User: The target is L-ectoine synthase from Planctomycetota.

Target sequence: MPTATRGYLVRRAADAPTVPCPCGDSTRILTAADGAPLSLHVTSIRDAVRHYHRETTEVYYILSGTGKMELNGDWVDVEAGTVLWVEPGTRHRLVSKTGVTTVVVALPAFNPEDEFFD

Starting nanobody, numbered sequentially: QVQLQESGGGLVQPGGSLRLSCAASGFTFSDFSMYWVRQAPEKGLEWVSVIRDDGIRKYYADSVKGRFTVSRDNAKNTLYLQMNSLKPEDAAQYYCAKEVDEDDPLLEDVRGQGTQVTVSS

Predicted structure:
Amino acid sequence: MPTATRGYLVRRAADAPTVPCPCGDSTRILTAADGAPLSLHVTSIRDAVRHYHRETTEVYYILSGTGKMELNGDWVDVEAGTVLWVEPGTRHRLVSKTGVTTVVVALPAFNPEDEFFD
Amino acid sequence: QVQLQESGGGLVQPGGSLRLSCAASGFTFSDFSMYWVRQAPEKGLEWVSVIRDDGIRKYYADSVKGRFTVSRDNAKNTLYLQMNSLKPEDAAQYYCAKEVDEDDPLLEDVRGQGTQVTVSS
Repeated sequence: MPTATRGYLVRRAADAPTVPCPCGDSTRILTAADGAPLSLHVTSIRDAVRHYHRETTEVYYILSGTGKMELNGDWVDVEAGTVLWVEPGTRHRLVSKTGVTTVVVALPAFNPEDEFFD
Repeated sequence: QVQLQESGGGLVQPGGSLRLSCAASGFTFSDFSMYWVRQAPEKGLEWVSVIRDDGIRKYYADSVKGRFTVSRDNAKNTLYLQMNSLKPEDAAQYYCAKEVDEDDPLLEDVRGQGTQVTVSS
């Protein structure tokens, strides 16, 4: 079912799979399997392990909650409406005692083999 | 002073089992999620498992899911990792780690010194 043939894809979060992940739960709405050049996940986060990507750019858009994002050793507060642009090589994690819900866009689409820890 | 002390590592044959423990002090253990991470020679640090403060919500890396079980005893300030069906690729130094306290102005990562798990035929 390639989406390029119709020129578009419509998918609702309620119809997308939610999977547990180290950070919490991730609802995977647009993925590489759709043939898209990027992925879009909505993720509920409390504490994520610090990591980086070698090829993937990520953009976070915070939908709700408050917390702190570590970026290459610097910590910034996040709240609803915050955008975070994370380029390859940037060590990052999001922490929140009460939980944060965020859109996470990955370009190219999320690849679990492009996650590194140090 | 937050302190974490891992124990229970050792030499085991493939298919064997080990139980790791992590004794915690210097903080309110029951307020924080706790992690297991590991580091093999020539490899970076790898996340293994997390257990939330409630002791009920638990998550595992795909590489260990179904074989490892994380647990905690909040009354004893102790984190555990039961490792079954061990494989050569599980050989590593294993560390327990505490969730970063977002209210701590230092925002300090804390983990122990680790315990070595060796898997050999």

All structures and outcomes here, including every statement about binding, come from predictions rather than measurements.

What happens with D101W and E102F together?

Advisor: This variant ranks far worse than the starting design. In the binder's CDR3, Asp101 originally forms a salt bridge with target Lys97, while Glu102 lies against target Lys68 and Lys97 and hydrogen-bonds to the latter's backbone. The variant cannot be placed reliably. Replacing two acids with bulky aromatics probably suits these lysines poorly, though neither mutation can be blamed alone.

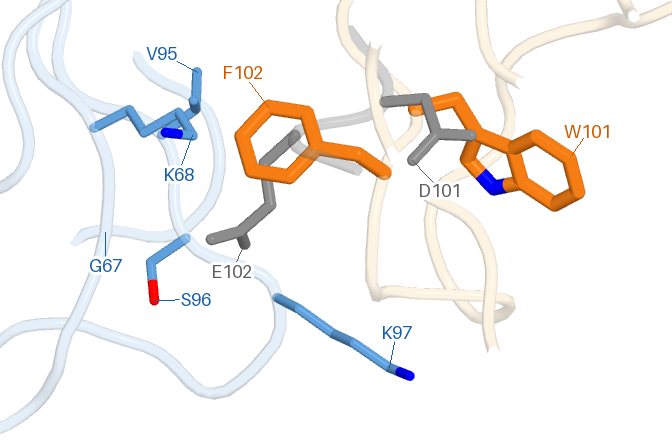
D101W and E102F are shown with old side chains in gray, new ones in orange and target residues, including Lys68 and Lys97, in blue. Here and below, any dashes link polar atoms that lie close in one sampled model; the discussion ignores those that don't recur across predictions.

User: What about V100D?

Advisor: It is a large predicted loss. Val100 in CDR3 rests against target Trp75, and with aspartate there is no dependable model of the complex. A charge is probably a poor substitute for a nonpolar group beside that ring.

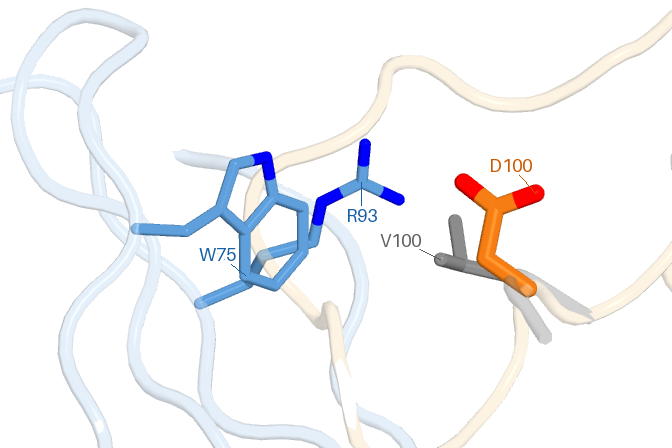
V100D is overlaid on the earlier pose, beside target Trp75 and Arg93.

User: How does Y35R fare?

Advisor: It ranks about the same, so the starting design stays. Tyr35 in CDR1 hydrogen-bonds to target Asp47 and touches target Val49. Arginine reaches both and forms a salt bridge with Asp47, but it also approaches target Arg93, so attraction and repulsion may cancel.

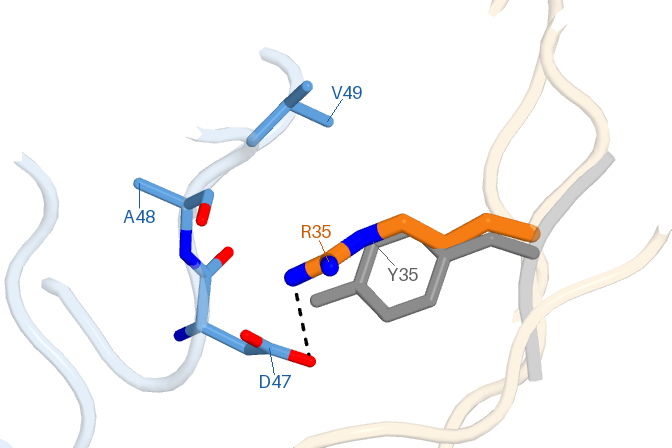
Y35R is shown with target Asp47, Ala48 and Val49.

User: And Y35F with E99Q?

Advisor: The pair ranks better and becomes the best design so far. Binder Phe35 gives up the hydrogen bond and only grazes target Asp47 and Val49. In CDR3, Gln99 still lies against Asp47, without glutamate's like charge. Binder Arg52 also gains contact with Asp47, and binder Tyr59 with target Cys21 and Pro22. Relief of repulsion is a plausible reason, but the two mutations are not tested separately.

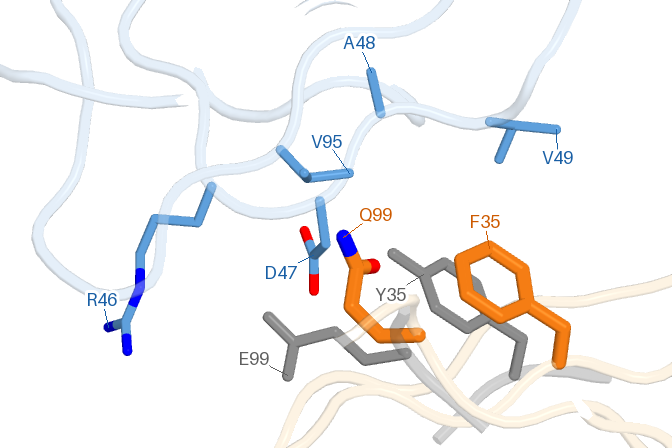
Y35F and E99Q appear near target Asp47, Val49 and Val95.

User: What does D31E do?

Advisor: The prediction is essentially unchanged, and the mutation is not kept. Asp31 in CDR1 has no consistent partner, and the longer glutamate only brushes target Lys97.

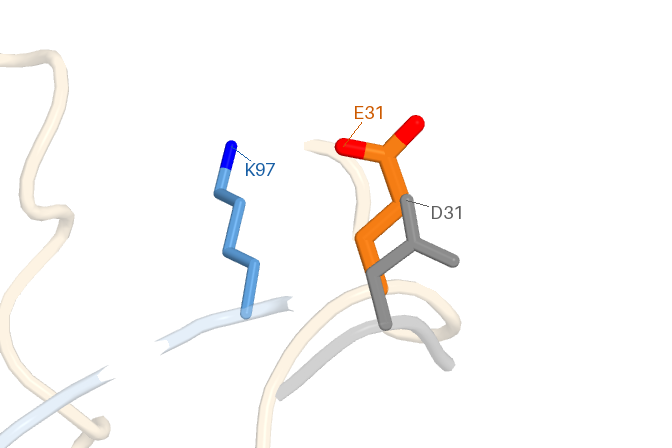
D31E is shown with target Lys97.

User: How about L107F?

Advisor: It underperforms the best design so far in silico. Leu107 in CDR3 nestles against target Lys68 and Trp75, whereas the phenylalanine variant has no trustworthy pose. Both side chains are hydrophobic, so size or shape may matter here.

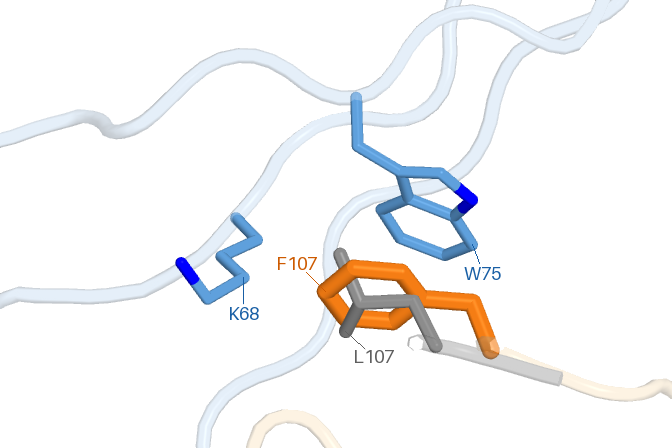
L107F appears beside target Lys68 and Trp75.

User: What is the result for G55A?

Advisor: It ranks about level and is left behind. Neither residue at this CDR2 position makes lasting contact with the target. Binder Arg52 stops leaning on target Asp47, and binder Asp53 loses its salt bridge to target Arg46, apparently at little cost.

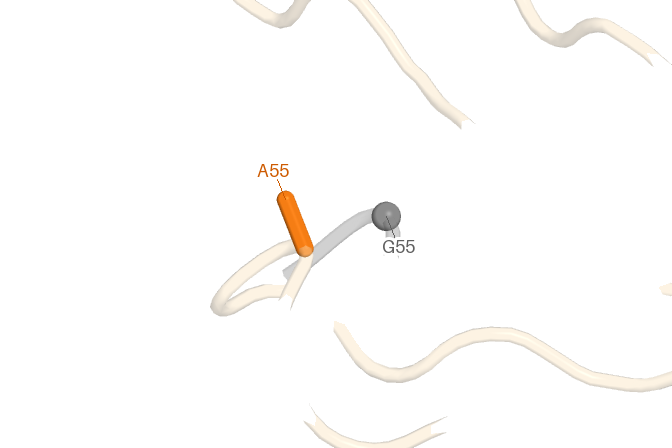
G55A is shown with no target residue close enough to draw.

User: What about D103E combined with D109S?

Advisor: The combination is computed to be strongly unfavorable. Both CDR3 aspartates form salt bridges, Asp103 with target Lys97 and Asp109 with target Arg93. Glutamate lengthens one acid and serine removes the other charge. Either could disturb the pairing, but the variant's placement is too uncertain to tell.

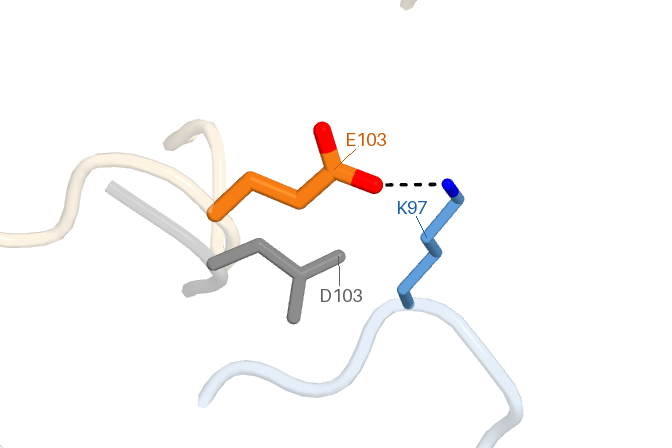
D103E is shown next to target Lys97.

User: And D53K?

Advisor: It is computed to be roughly neutral and is not adopted. Asp53 in CDR2 forms a salt bridge with target Arg46, which lysine hardly reaches. Binder Arg52 and Tyr59 gain hydrogen bonds to the target backbone at Cys21, as does binder Gln99 at Asp47, while binder Glu102 loses its packing against target Lys97. These shifts may offset one another.

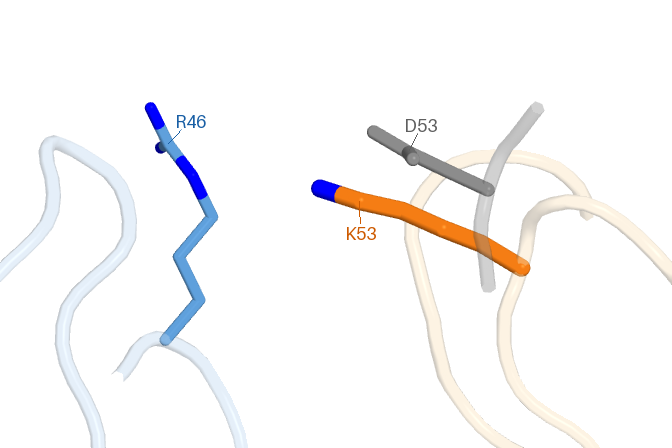
D53K appears with target Arg46.

User: How does R52M do?

Advisor: It is predicted to bind more tightly and is carried forward. Arg52 in CDR2 has a salt bridge with target Asp47 and hydrogen bonds to the target backbone at Pro22 and Asp47. Methionine instead settles against target Pro22 and Val49. Nearby contacts rearrange: binder Ser33 gains a backbone hydrogen bond with Asp47, and binder Asp53 loses its salt bridge. A flexible nonpolar side chain seems to suit this patch, even at the price of polar contacts.

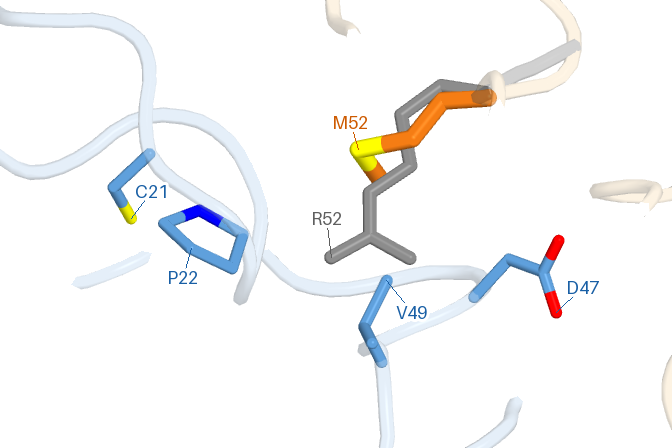
R52M is shown near target Pro22, Asp47 and Val49, with the old binder overlaid on the new pose.

User: What happens with F32K?

Advisor: This is a predicted gain, giving a new best design so far. Phe32 in CDR1 only skims target Asp47 and Lys97, whereas lysine forms a salt bridge with Asp47, which probably explains the gain. Meanwhile, binder Asp101 trades its salt bridge with Lys97 for simple packing, and binder Glu102 takes over from Val100 against target Val95.

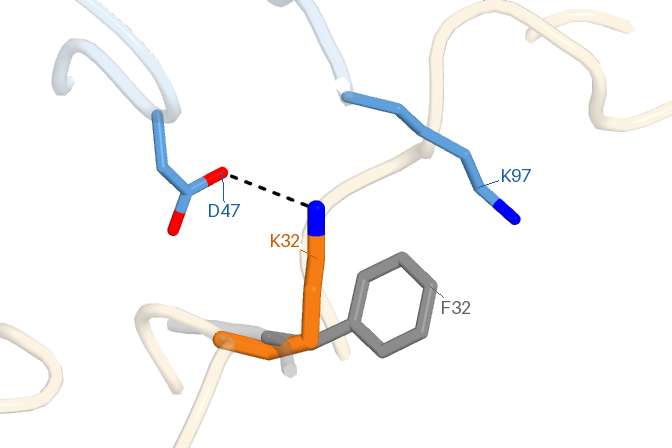
F32K appears with target Asp47 and Lys97.

User: What about D109P?

Advisor: It ranks far worse. Binder Asp109 pairs with target Arg93, and no reliable pose emerges with proline, which removes the charge and restricts the backbone. Both variants lacking this aspartate fare badly, suggesting that its salt bridge matters.

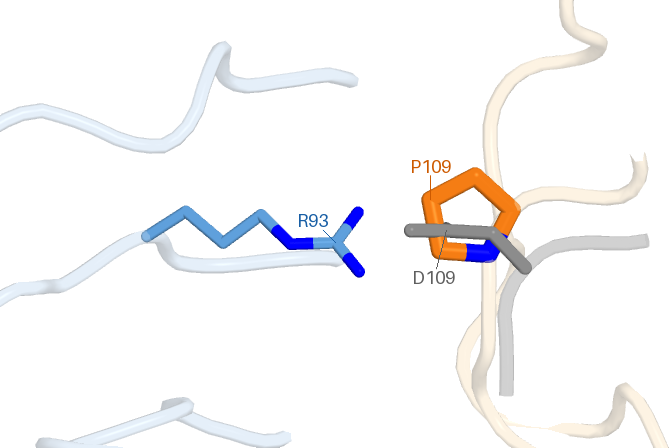
D109P is shown beside target Arg93.

User: How does V100I compare?

Advisor: The variant is predicted to bind more weakly. Isoleucine touches target Trp75 just as valine does, and binder Gln99 even adds contacts with target Asp47 and Val95. The contacts do not explain this loss, and valine stays.

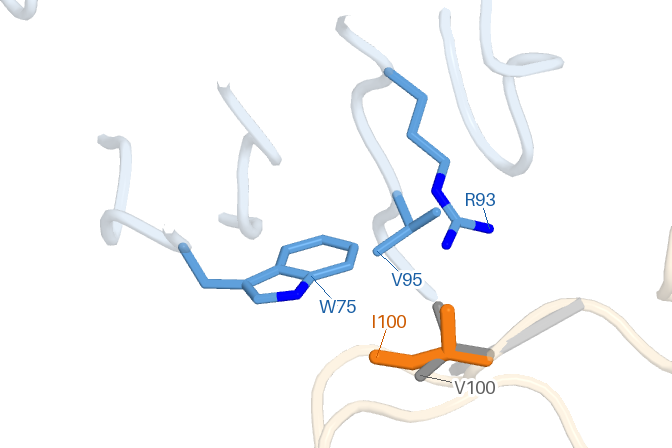
V100I appears among target Trp75, Arg93 and Val95.

User: And R57W?

Advisor: It underperforms by a wide margin in silico. Arg57 in CDR2 lies along target Pro20 and hydrogen-bonds to the target backbone at Cys21 and Gly24. Tryptophan covers target Pro20, Cys21 and Pro22 but makes neither bond. Binder Met52, Tyr59 and Gln99 also lose packing against target Val49, Pro22 and Arg93, respectively. Arginine's hydrogen bonds may anchor this region in a way that aromatic bulk cannot.

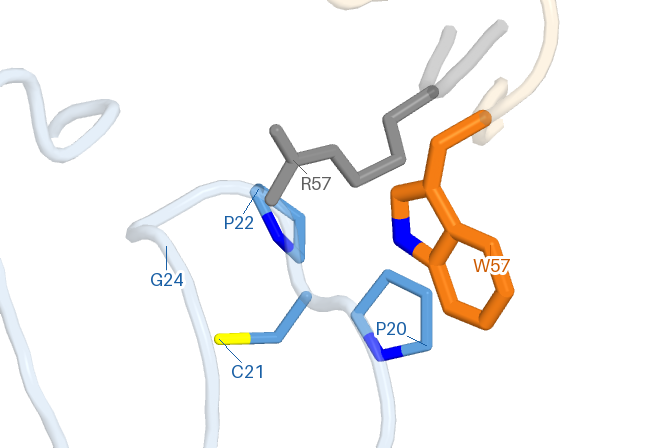
R57W is shown with target Pro20, Cys21, Pro22 and Gly24.

User: What does E102D do?

Advisor: It outperforms the best design so far in silico and takes its place. Both acids sit against target Lys68, Val95 and Ser96 and hydrogen-bond to the backbone of target Lys97. The unchanged contacts offer no explanation, though a shorter side chain might fit with less strain.

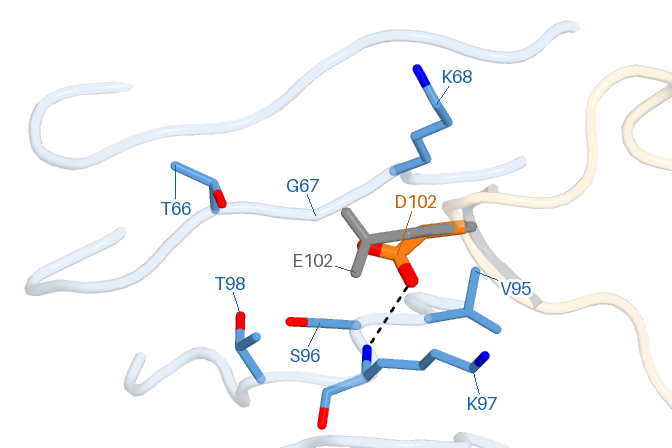
E102D appears near target Lys68, Val95, Ser96 and Lys97.

User: What about M52R together with D102E?

Advisor: The pair is computed to be unfavorable, so Met52 and Asp102 stay. Binder Glu102 keeps the same partners. Binder Arg52 still touches target Val49, but hydrogen-bonds to the backbone of target Pro22 instead of packing against that residue. The loss cannot be divided between the mutations, although each undoes an earlier predicted gain.

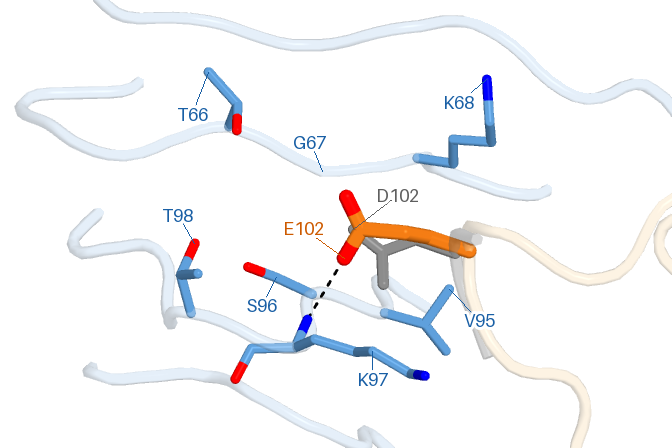
D102E is shown near target Lys68, Val95, Ser96 and Lys97.

User: How does M52W fare?

Advisor: The predicted loss is large. Like methionine, tryptophan contacts target Pro22 and Val49, but backbone hydrogen bonds disappear between binder Arg57 and target Cys21, and between binder Leu107 and target Trp75. The large, rigid ring may push the binder out of register.

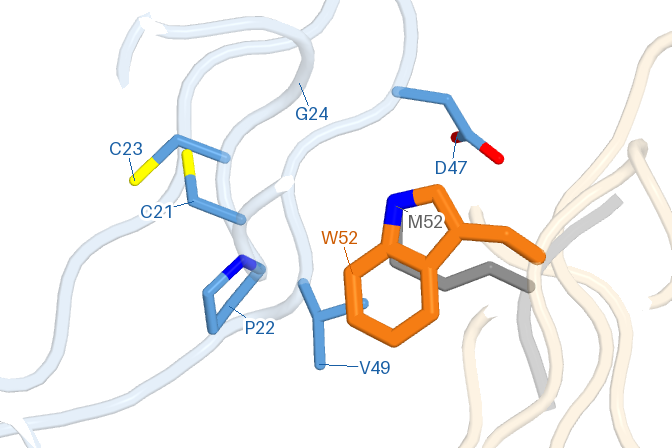
M52W appears with target Cys21, Pro22, Asp47 and Val49.

User: Which design ranks best overall, and what does this target want from a binder?

Advisor: The best design carries F32K, Y35F, R52M, E99Q and E102D. It ranks far better than the start, and its interface is predicted with confidence.

Its sequence is: QVQLQESGGGLVQPGGSLRLSCAASGFTFSDKSMFWVRQAPEKGLEWVSVIMDDGIRKYYADSVKGRFTVSRDNAKNTLYLQMNSLKPEDAAQYYCAKQVDDDDPLLEDVRGQGTQVTVSS

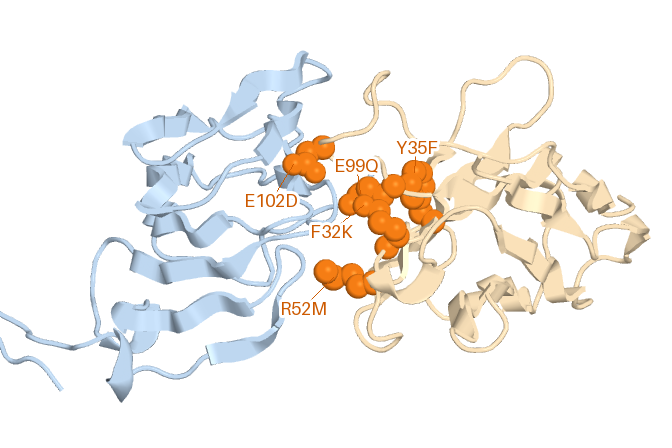
The whole final complex is shown with the target in pale blue, the binder in pale orange and side chains that differ from the start as orange spheres.

Around target Asp47, the predictions favor positive or neutral polar partners: lysine at binder position 32, serine at 33 and glutamine at 99, the last introduced only alongside Phe35. Against target Pro22 and Val49, they favor flexible, nonpolar methionine at binder position 52, with binder Arg57 hydrogen-bonding to the nearby target backbone.

In CDR3, they favor aspartates at 101 to 103 for the patch around target Lys68 and Lys97, and at 109 for target Arg93. Modest aliphatic side chains, binder Val100 and Leu107, suit target Trp75. The mutations tried at binder positions 31, 53 and 55 make little difference.

The predictions argue against stripping away those aspartates, adding charge or bulk at binder position 100, and placing large aromatics at 52, 57 or 107.